User: The target is a carbohydrate-binding domain-containing protein from Aquimarina: MPTIIEHYEHKLNEAKARLKKASIAVSTKNTGIEWPEFNEASKHLLICERQLAVSKNEEYADVIDFPVVWDVGAPLPHLFMNDHKAYLLFYVRSVDPNWDGTYTTIVDTASDKATSLALVEFEYCTSAKLGSPNDEVFEGHPLYGKGLELYAPLQIINSNWIKEIKKINSVHTNYNADNWKNTKHFFFGFHDSIFECIADSFKVELHQTSFRSLMQIVCQKLVR

The starting binder is this nanobody: EVKLVESGGGLVQPGGSLRLSCAASGSISDFLVIGWYRQTPGKQRDLVADILINGKPDYGDSVKGRFTISRDNTKNTVYLQMNSLKPEDTAVYYCYGLLSGSEEYWGQGTQVTVSS

Here is the predicted structure of the unmutated complex.
């Protein structure tokens, strides 16, 4: 009789085969009707990855609620942080009502033109990083194959990074593990970089202003 | 030590319904996976349905759309609602659970017989 873990390993292998078949169909037939199955197979693979990680009590990524979808091509995330506060600023998806499908709008962070921006404040942020990999080498991320996906807001469950931070803090004579019960590991995959942080929660503000103007507001928030 | 006890099996006509219960002696919220397997004589046990610790259910292909798994954490009980029963659903149904450290627990089983 297969073990419970062997059952989920088999499901993952079937999901990989399904996606491989769907990928071939998209690349060889190119009629457009192949994309719904490719998208469903991709989504199913992520579900199977997460199920296996859960059954092994391992680290995995799960999708969280988030009020916006960021710009896929040029989100241009900026991290503003000091010892007490952490802010992440990026472009969100907008539809140009005058776009006729024949041109691409160039994003310029130095422009005074108003655009759709998200400002995320992370509460009780203890660590953050913004950097490699980009979307082309995403498979090199240690959590690849554990339900990780680009262009989605994720939480990492059973986070090894949280365990490491708790271990560091455990040398303190007054260490209390209950102070870490609400600590979360957030993962935001962008086009050119990954943002990850350890924090209790976040708040999202949506702005219609220039990138430069919002950066100035964030600098004032950091001082205070 | 955790014990799992099934109930609710019996004889039912094709097209009928049954609800199985699995009561745990400990908290069911601690299981990484908890649910149901079934065994037909001369065959291996097959997955029927389970619930992962993240709250997501999973179903075997032959029961999708007909069976529904649920849990009541206050009663430490997992339920299997079986609708539109067919003769091929005749089996011994086992409650099972997986804890961290790869510890598997199994109930004694309850007989479900679907026959006219």

Where does it sit?

Advisor: The site includes the target's N-terminus, helical residues I4 to K11 and I47 to K56, and nearby N57 and D62. Numbering is sequential along each chain, with no antibody scheme. All structures and changes in binding are predicted, not measured.

User: How does the binder's D to Y at position 58 affect recognition of the target?

Advisor: Predicted recognition suffers badly. This CDR2 aspartate forms a salt bridge with target K11, and the variant has no reliable pose. The starting design may depend on that charge pair.

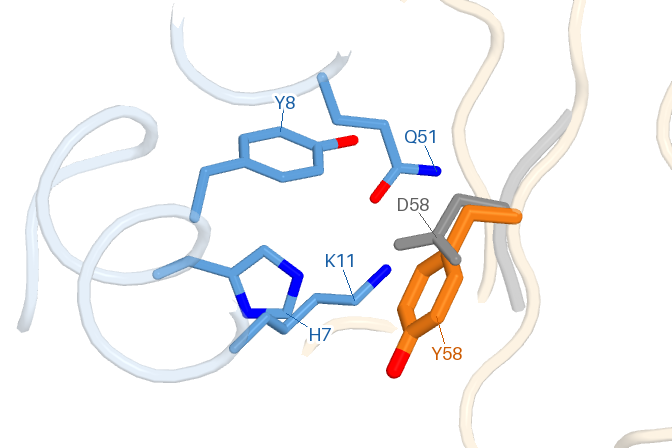
D to Y at 58, overlaid on the earlier pose near target H7, Y8 and K11, with the old side chain gray, the new orange and target residues blue. Dashes in these pictures mark polar contacts in a single prediction; the text counts only contacts that most of the models share.

User: Does K to Y at position 56 improve binding, or is it a liability?

Advisor: It improves predicted binding, making this variant the incumbent, the design to beat. The CDR2 lysine only grazes target D62. Tyrosine hydrogen-bonds to it and lies against target I47, R50 and Q51, probably helped by combining a broad ring with a polar tip.

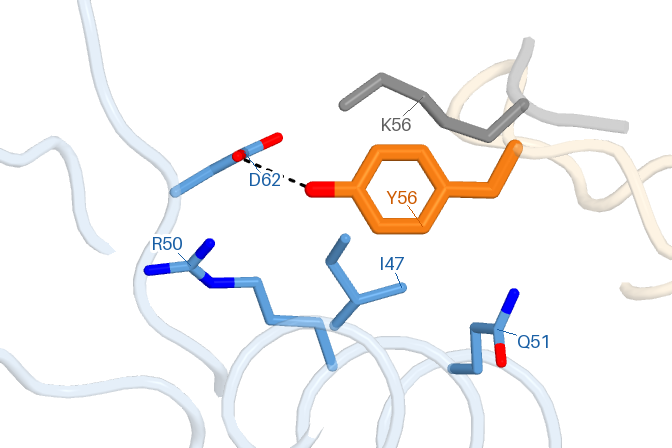
K to Y at 56, with target I47, R50, Q51 and D62.

User: True or false: I to S at position 53 with D to Y at 58 would outperform the incumbent.

Advisor: False, it is predicted to underperform severely, with no dependable placement. Binder I53 merely brushes target V54, while D58 engages target H7 and K11, so I suspect the latter mutation.

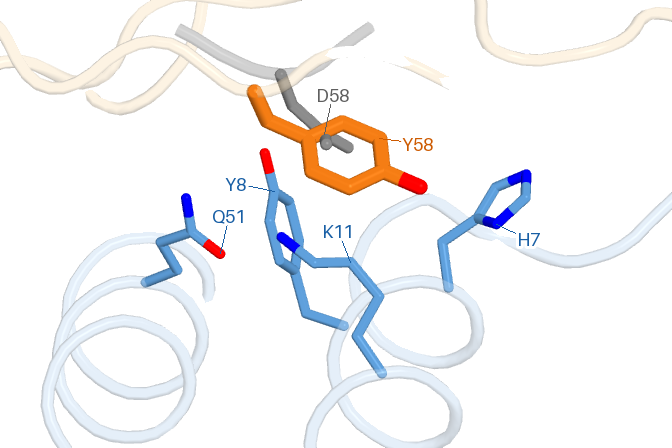
D to Y at 58, with target H7, Y8 and K11.

User: Does G to P at position 101 improve or worsen binding?

Advisor: Neither; it is predicted to be neutral and is not kept. Unlike glycine, this CDR3 proline rests against target K56 and N57, but lost packing elsewhere on target I4, I5 and Y8 may offset that.

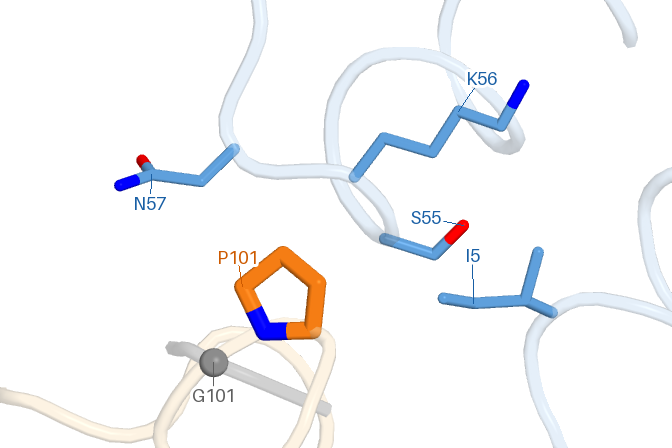
G to P at 101, with target K56 and N57.

User: What does P to I at position 57 do for recognition?

Advisor: Predicted recognition is essentially the same, so the incumbent stays. Either CDR2 residue only skims target Q51.

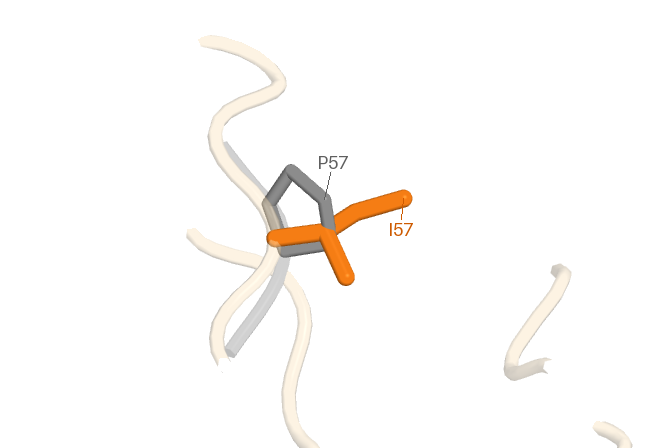
P to I at 57, with no target residue close enough to draw.

User: Is Y to E at position 56 with S to I at 102 an improvement or a liability?

Advisor: A serious predicted liability, leaving no credible pose. Binder S102 hardly reaches target I5. Glutamate at 56 removes the ring and may repel target D62, though the mutations are not separated.

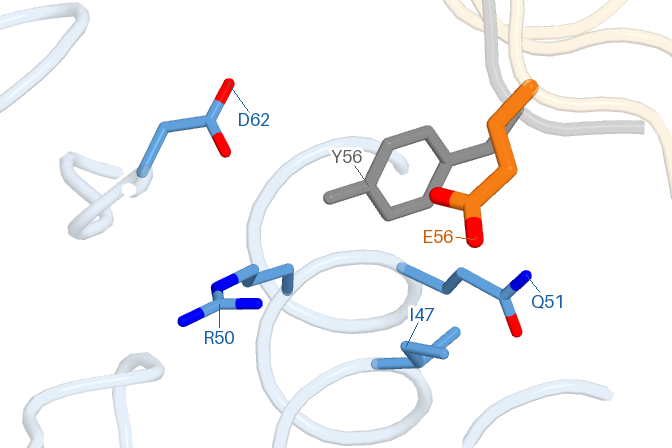
Y to E at 56, with target I47, R50, Q51 and D62.

User: True or false: L to N at position 32, D to G at 50, L to I at 52 and Y to K at 56 would together beat the incumbent.

Advisor: False, they are expected to underperform. The pose shifts, and binder N32 hydrogen-bonds to target N57 and the V54 backbone, while binder I52 keeps leucine's contacts. However, position 50 loses its hydrogen bond to target Y8 and position 56 disengages, which may outweigh the gains.

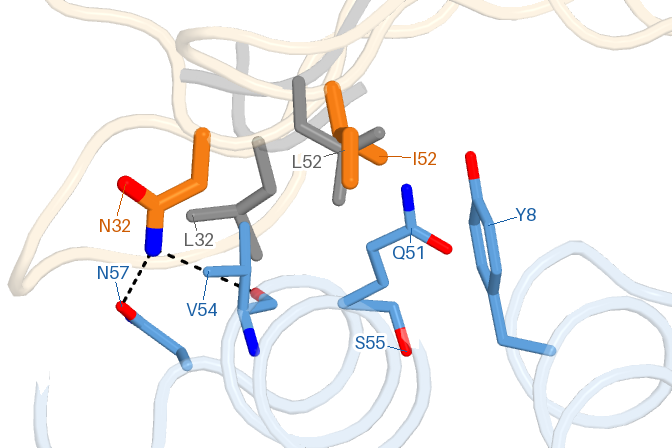
L to I at 52 and L to N at 32, with target Y8, Q51, V54 and N57.

User: Do V to R at position 33, Y to F at 56, L to Q at 98 and E to G at 104 improve or worsen binding?

Advisor: They worsen predicted binding greatly, and placement becomes uncertain. Binder V33, L98 and E104 all contact target I4, whose hydrophobic side chain probably dislikes polar replacements at 33 and 98. Phenylalanine also cannot hydrogen-bond to target D62. No single mutation can be blamed.

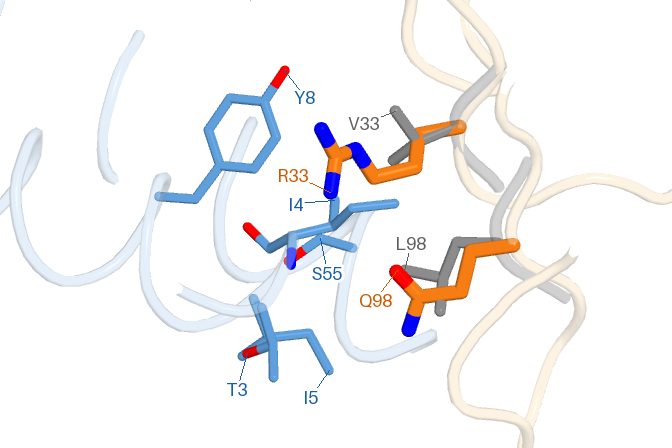
V to R at 33 and L to Q at 98, overlaid on the earlier pose near target I4, I5, Y8 and S55.

User: How does D to Y at position 58 alone affect the incumbent's recognition?

Advisor: Predicted recognition suffers heavily, without a trustworthy pose. Even with binder Y56 present, aspartate's hydrogen bond to target H7 and salt bridge to K11 seem to matter in this background.

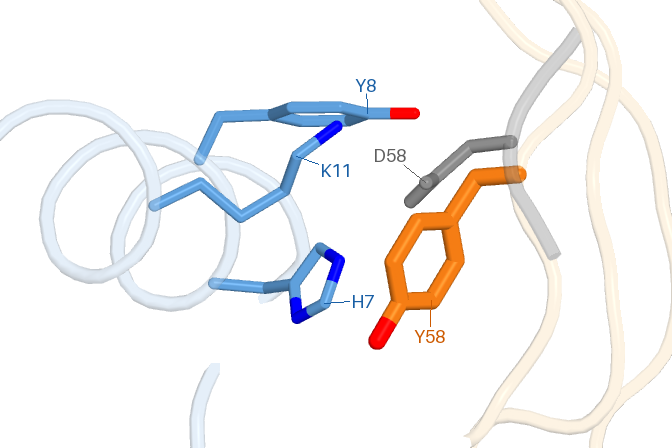
D to Y at 58, with target H7, Y8 and K11.

User: Is L to A at position 32 a gain or a liability?

Advisor: A major predicted liability, with no convincing pose. This CDR1 leucine leans on target N57; alanine may be too short to do so or to support the loop.

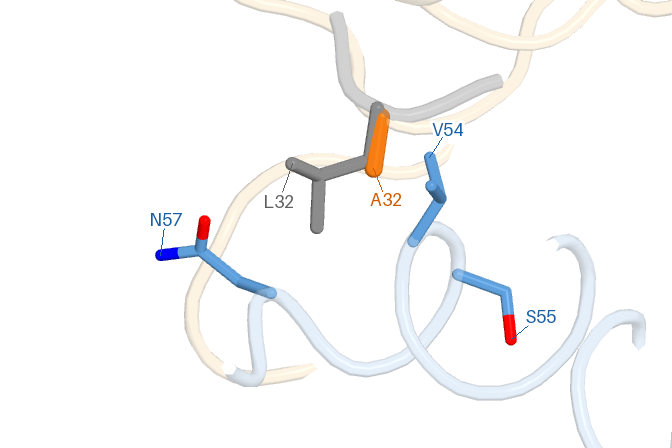
L to A at 32, with target V54, S55 and N57.

User: True or false: L to Y at position 52 would outperform the incumbent.

Advisor: False, it is predicted to fall far behind and cannot be reliably placed. This CDR2 leucine nestles among target Y8, Q51 and V54, where tyrosine is probably too bulky.

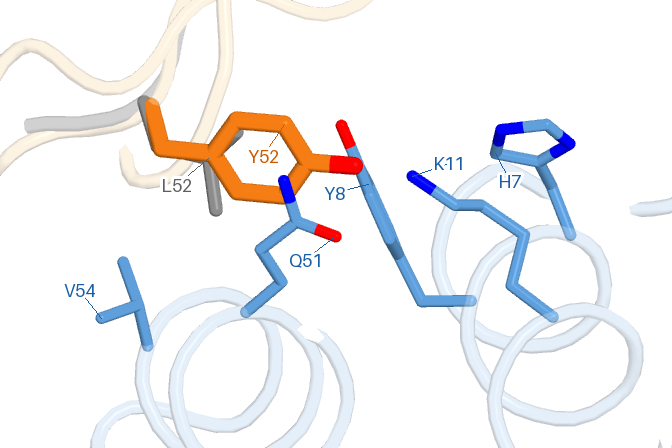
L to Y at 52, overlaid on the earlier pose near target Y8, Q51 and V54.

User: Do I to S at position 53, P to I at 57, G to P at 101 and E to S at 103 improve or worsen binding?

Advisor: They improve predicted binding, and all four carry forward. Binder P101 meets target K56 and N57, while 53 and 57 stay peripheral and 103 makes no lasting contact. The mutations at 57 and 101 are each neutral alone, so the contacts leave the gain unexplained.

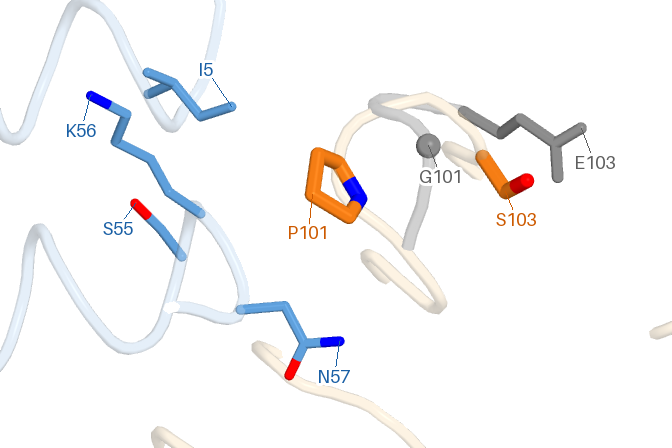
G to P at 101 and E to S at 103, with target I5, S55, K56 and N57.

User: How do S to I at position 53, Y to K at 56, I to A at 57 and P to G at 101 affect recognition?

Advisor: Predicted recognition suffers sharply, with no settled pose. The variant gives up binder P101's packing and binder Y56, which now hydrogen-bonds to both target R50 and D62. Either loss could contribute.

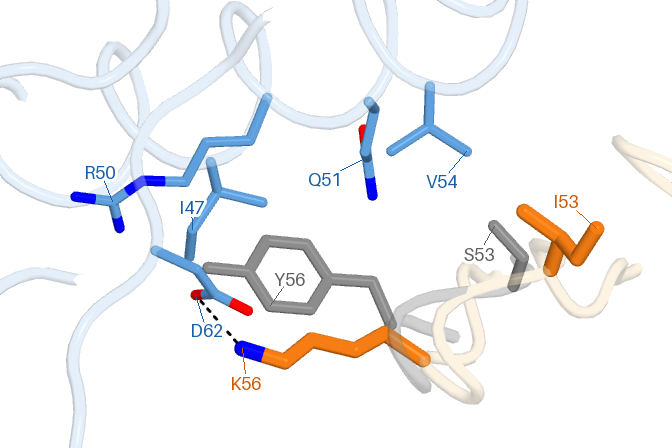
Y to K at 56 and S to I at 53, with target I47, R50, Q51, V54 and D62.

User: Is L to Y at position 32 with D to Y at 50 an improvement or a liability?

Advisor: A large predicted liability; no clear pose emerges. Binder L32 contacts target N57, and binder D50, in CDR2, hydrogen-bonds to target Y8. Either new ring might crowd the interface.

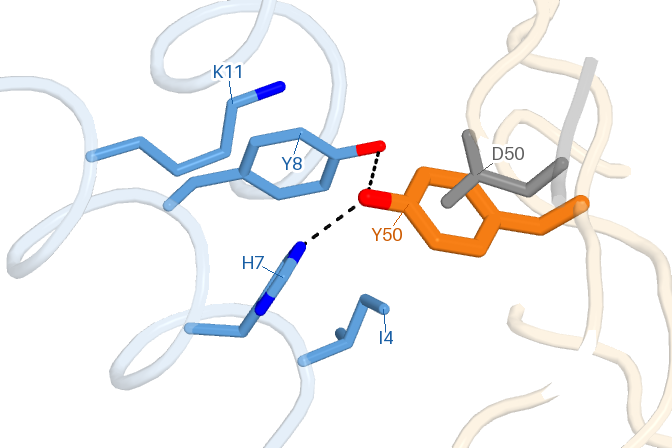
D to Y at 50, with target I4, H7, Y8 and K11.

User: True or false: Y to K at position 56 alone would beat the incumbent.

Advisor: False, it is expected to do far worse, lacking a reliable pose. This isolates the tyrosine's value: flexible lysine apparently cannot replace its packing and hydrogen bonds, despite the acidic target D62 nearby.

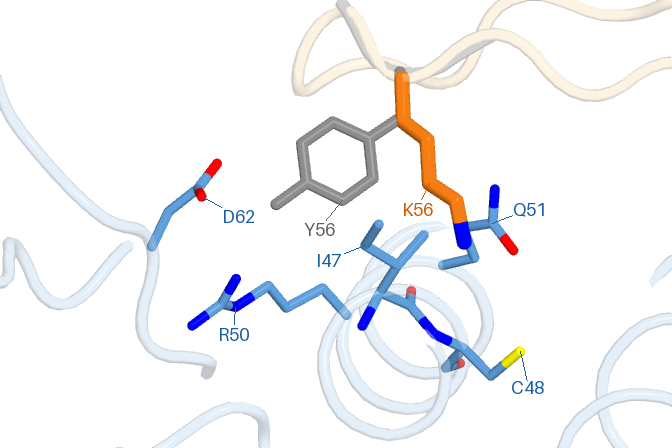
Y to K at 56, overlaid on the earlier pose near target I47, R50, Q51 and D62.

User: Do L to Q at position 32, D to Y at 50, L to I at 52 and N to L at 54 improve or worsen binding?

Advisor: They worsen predicted binding drastically, leaving the pose unresolved. The original residues contact target N57, Y8, Q51 and V54. Losing the hydrogen bond from binder D50 is one possible cause among several.

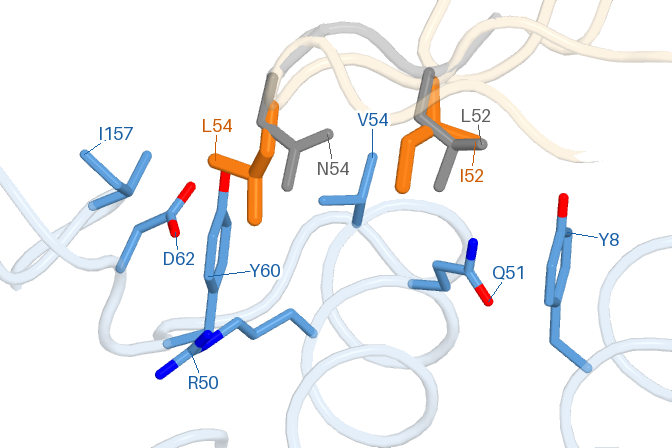
L to I at 52 and N to L at 54, overlaid on the earlier pose near target Y8, Q51 and V54.

User: What do G to S at position 55 and D to Y at 58 do for recognition?

Advisor: Predicted recognition improves, and both are kept. Binder Y58 trades the salt bridge and hydrogen bond for packing against target H7 and K11, while position 55 stays off the target. Serine or the other accumulated mutations may help CDR2 accommodate the ring, but the contacts do not show why tyrosine now works.

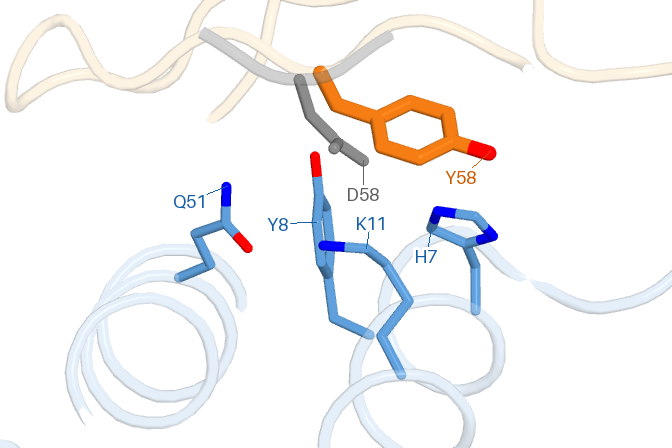
D to Y at 58, with target H7, Y8 and K11.

User: Does Y to F at position 96 improve binding, or is it a liability?

Advisor: It is a severe predicted liability. Either CDR3 ring contacts target I4, but binder V33 and L47 lose that contact while E104 and W106 gain one. The hydroxyl may help organise this patch.

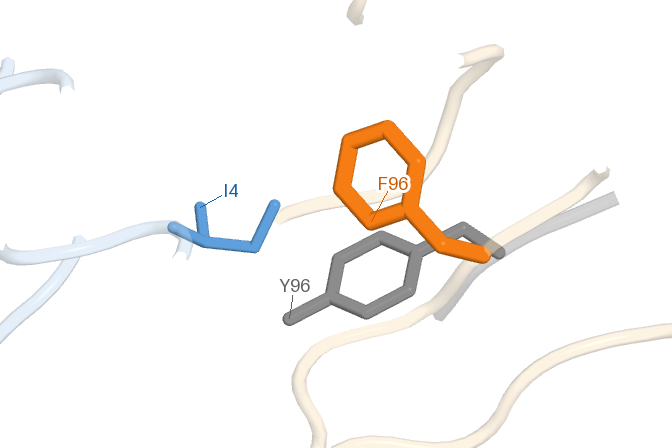
Y to F at 96, with target I4.

User: Which design is best overall, and what does this target want?

Advisor: The best, predicted to bind far better than the start and with a confidently modelled interface, is: EVKLVESGGGLVQPGGSLRLSCAASGSISDFLVIGWYRQTPGKQRDLVADILSNSYIYYGDSVKGRFTISRDNTKNTVYLQMNSLKPEDTAVYYCYGLLSPSSEYWGQGTQVTVSS

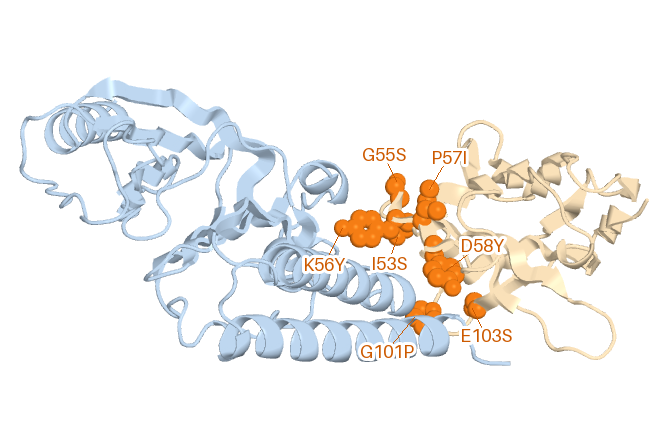
The final complex, with the target pale blue, the binder pale orange and side chains differing from the start as orange spheres.

The predictions favor tyrosine at binder position 56, lying across target I47, R50 and Q51 and hydrogen-bonding to R50 and D62. They also favor leucine at 32 beside target N57, leucine at 52 among target Y8, Q51 and V54, and tyrosine at 96 on target I4. Less directly, they support hydrophobic binder V33 and L98 around target I4, and binder D50 bonding to target Y8.

Position 58 depends on context: tyrosine suits target H7 and K11 only alongside binder S55 and the mutations at 53, 57, 101 and 103. The predictions argue against lysine at 56, alanine at 32, tyrosine at 52 and phenylalanine at 96.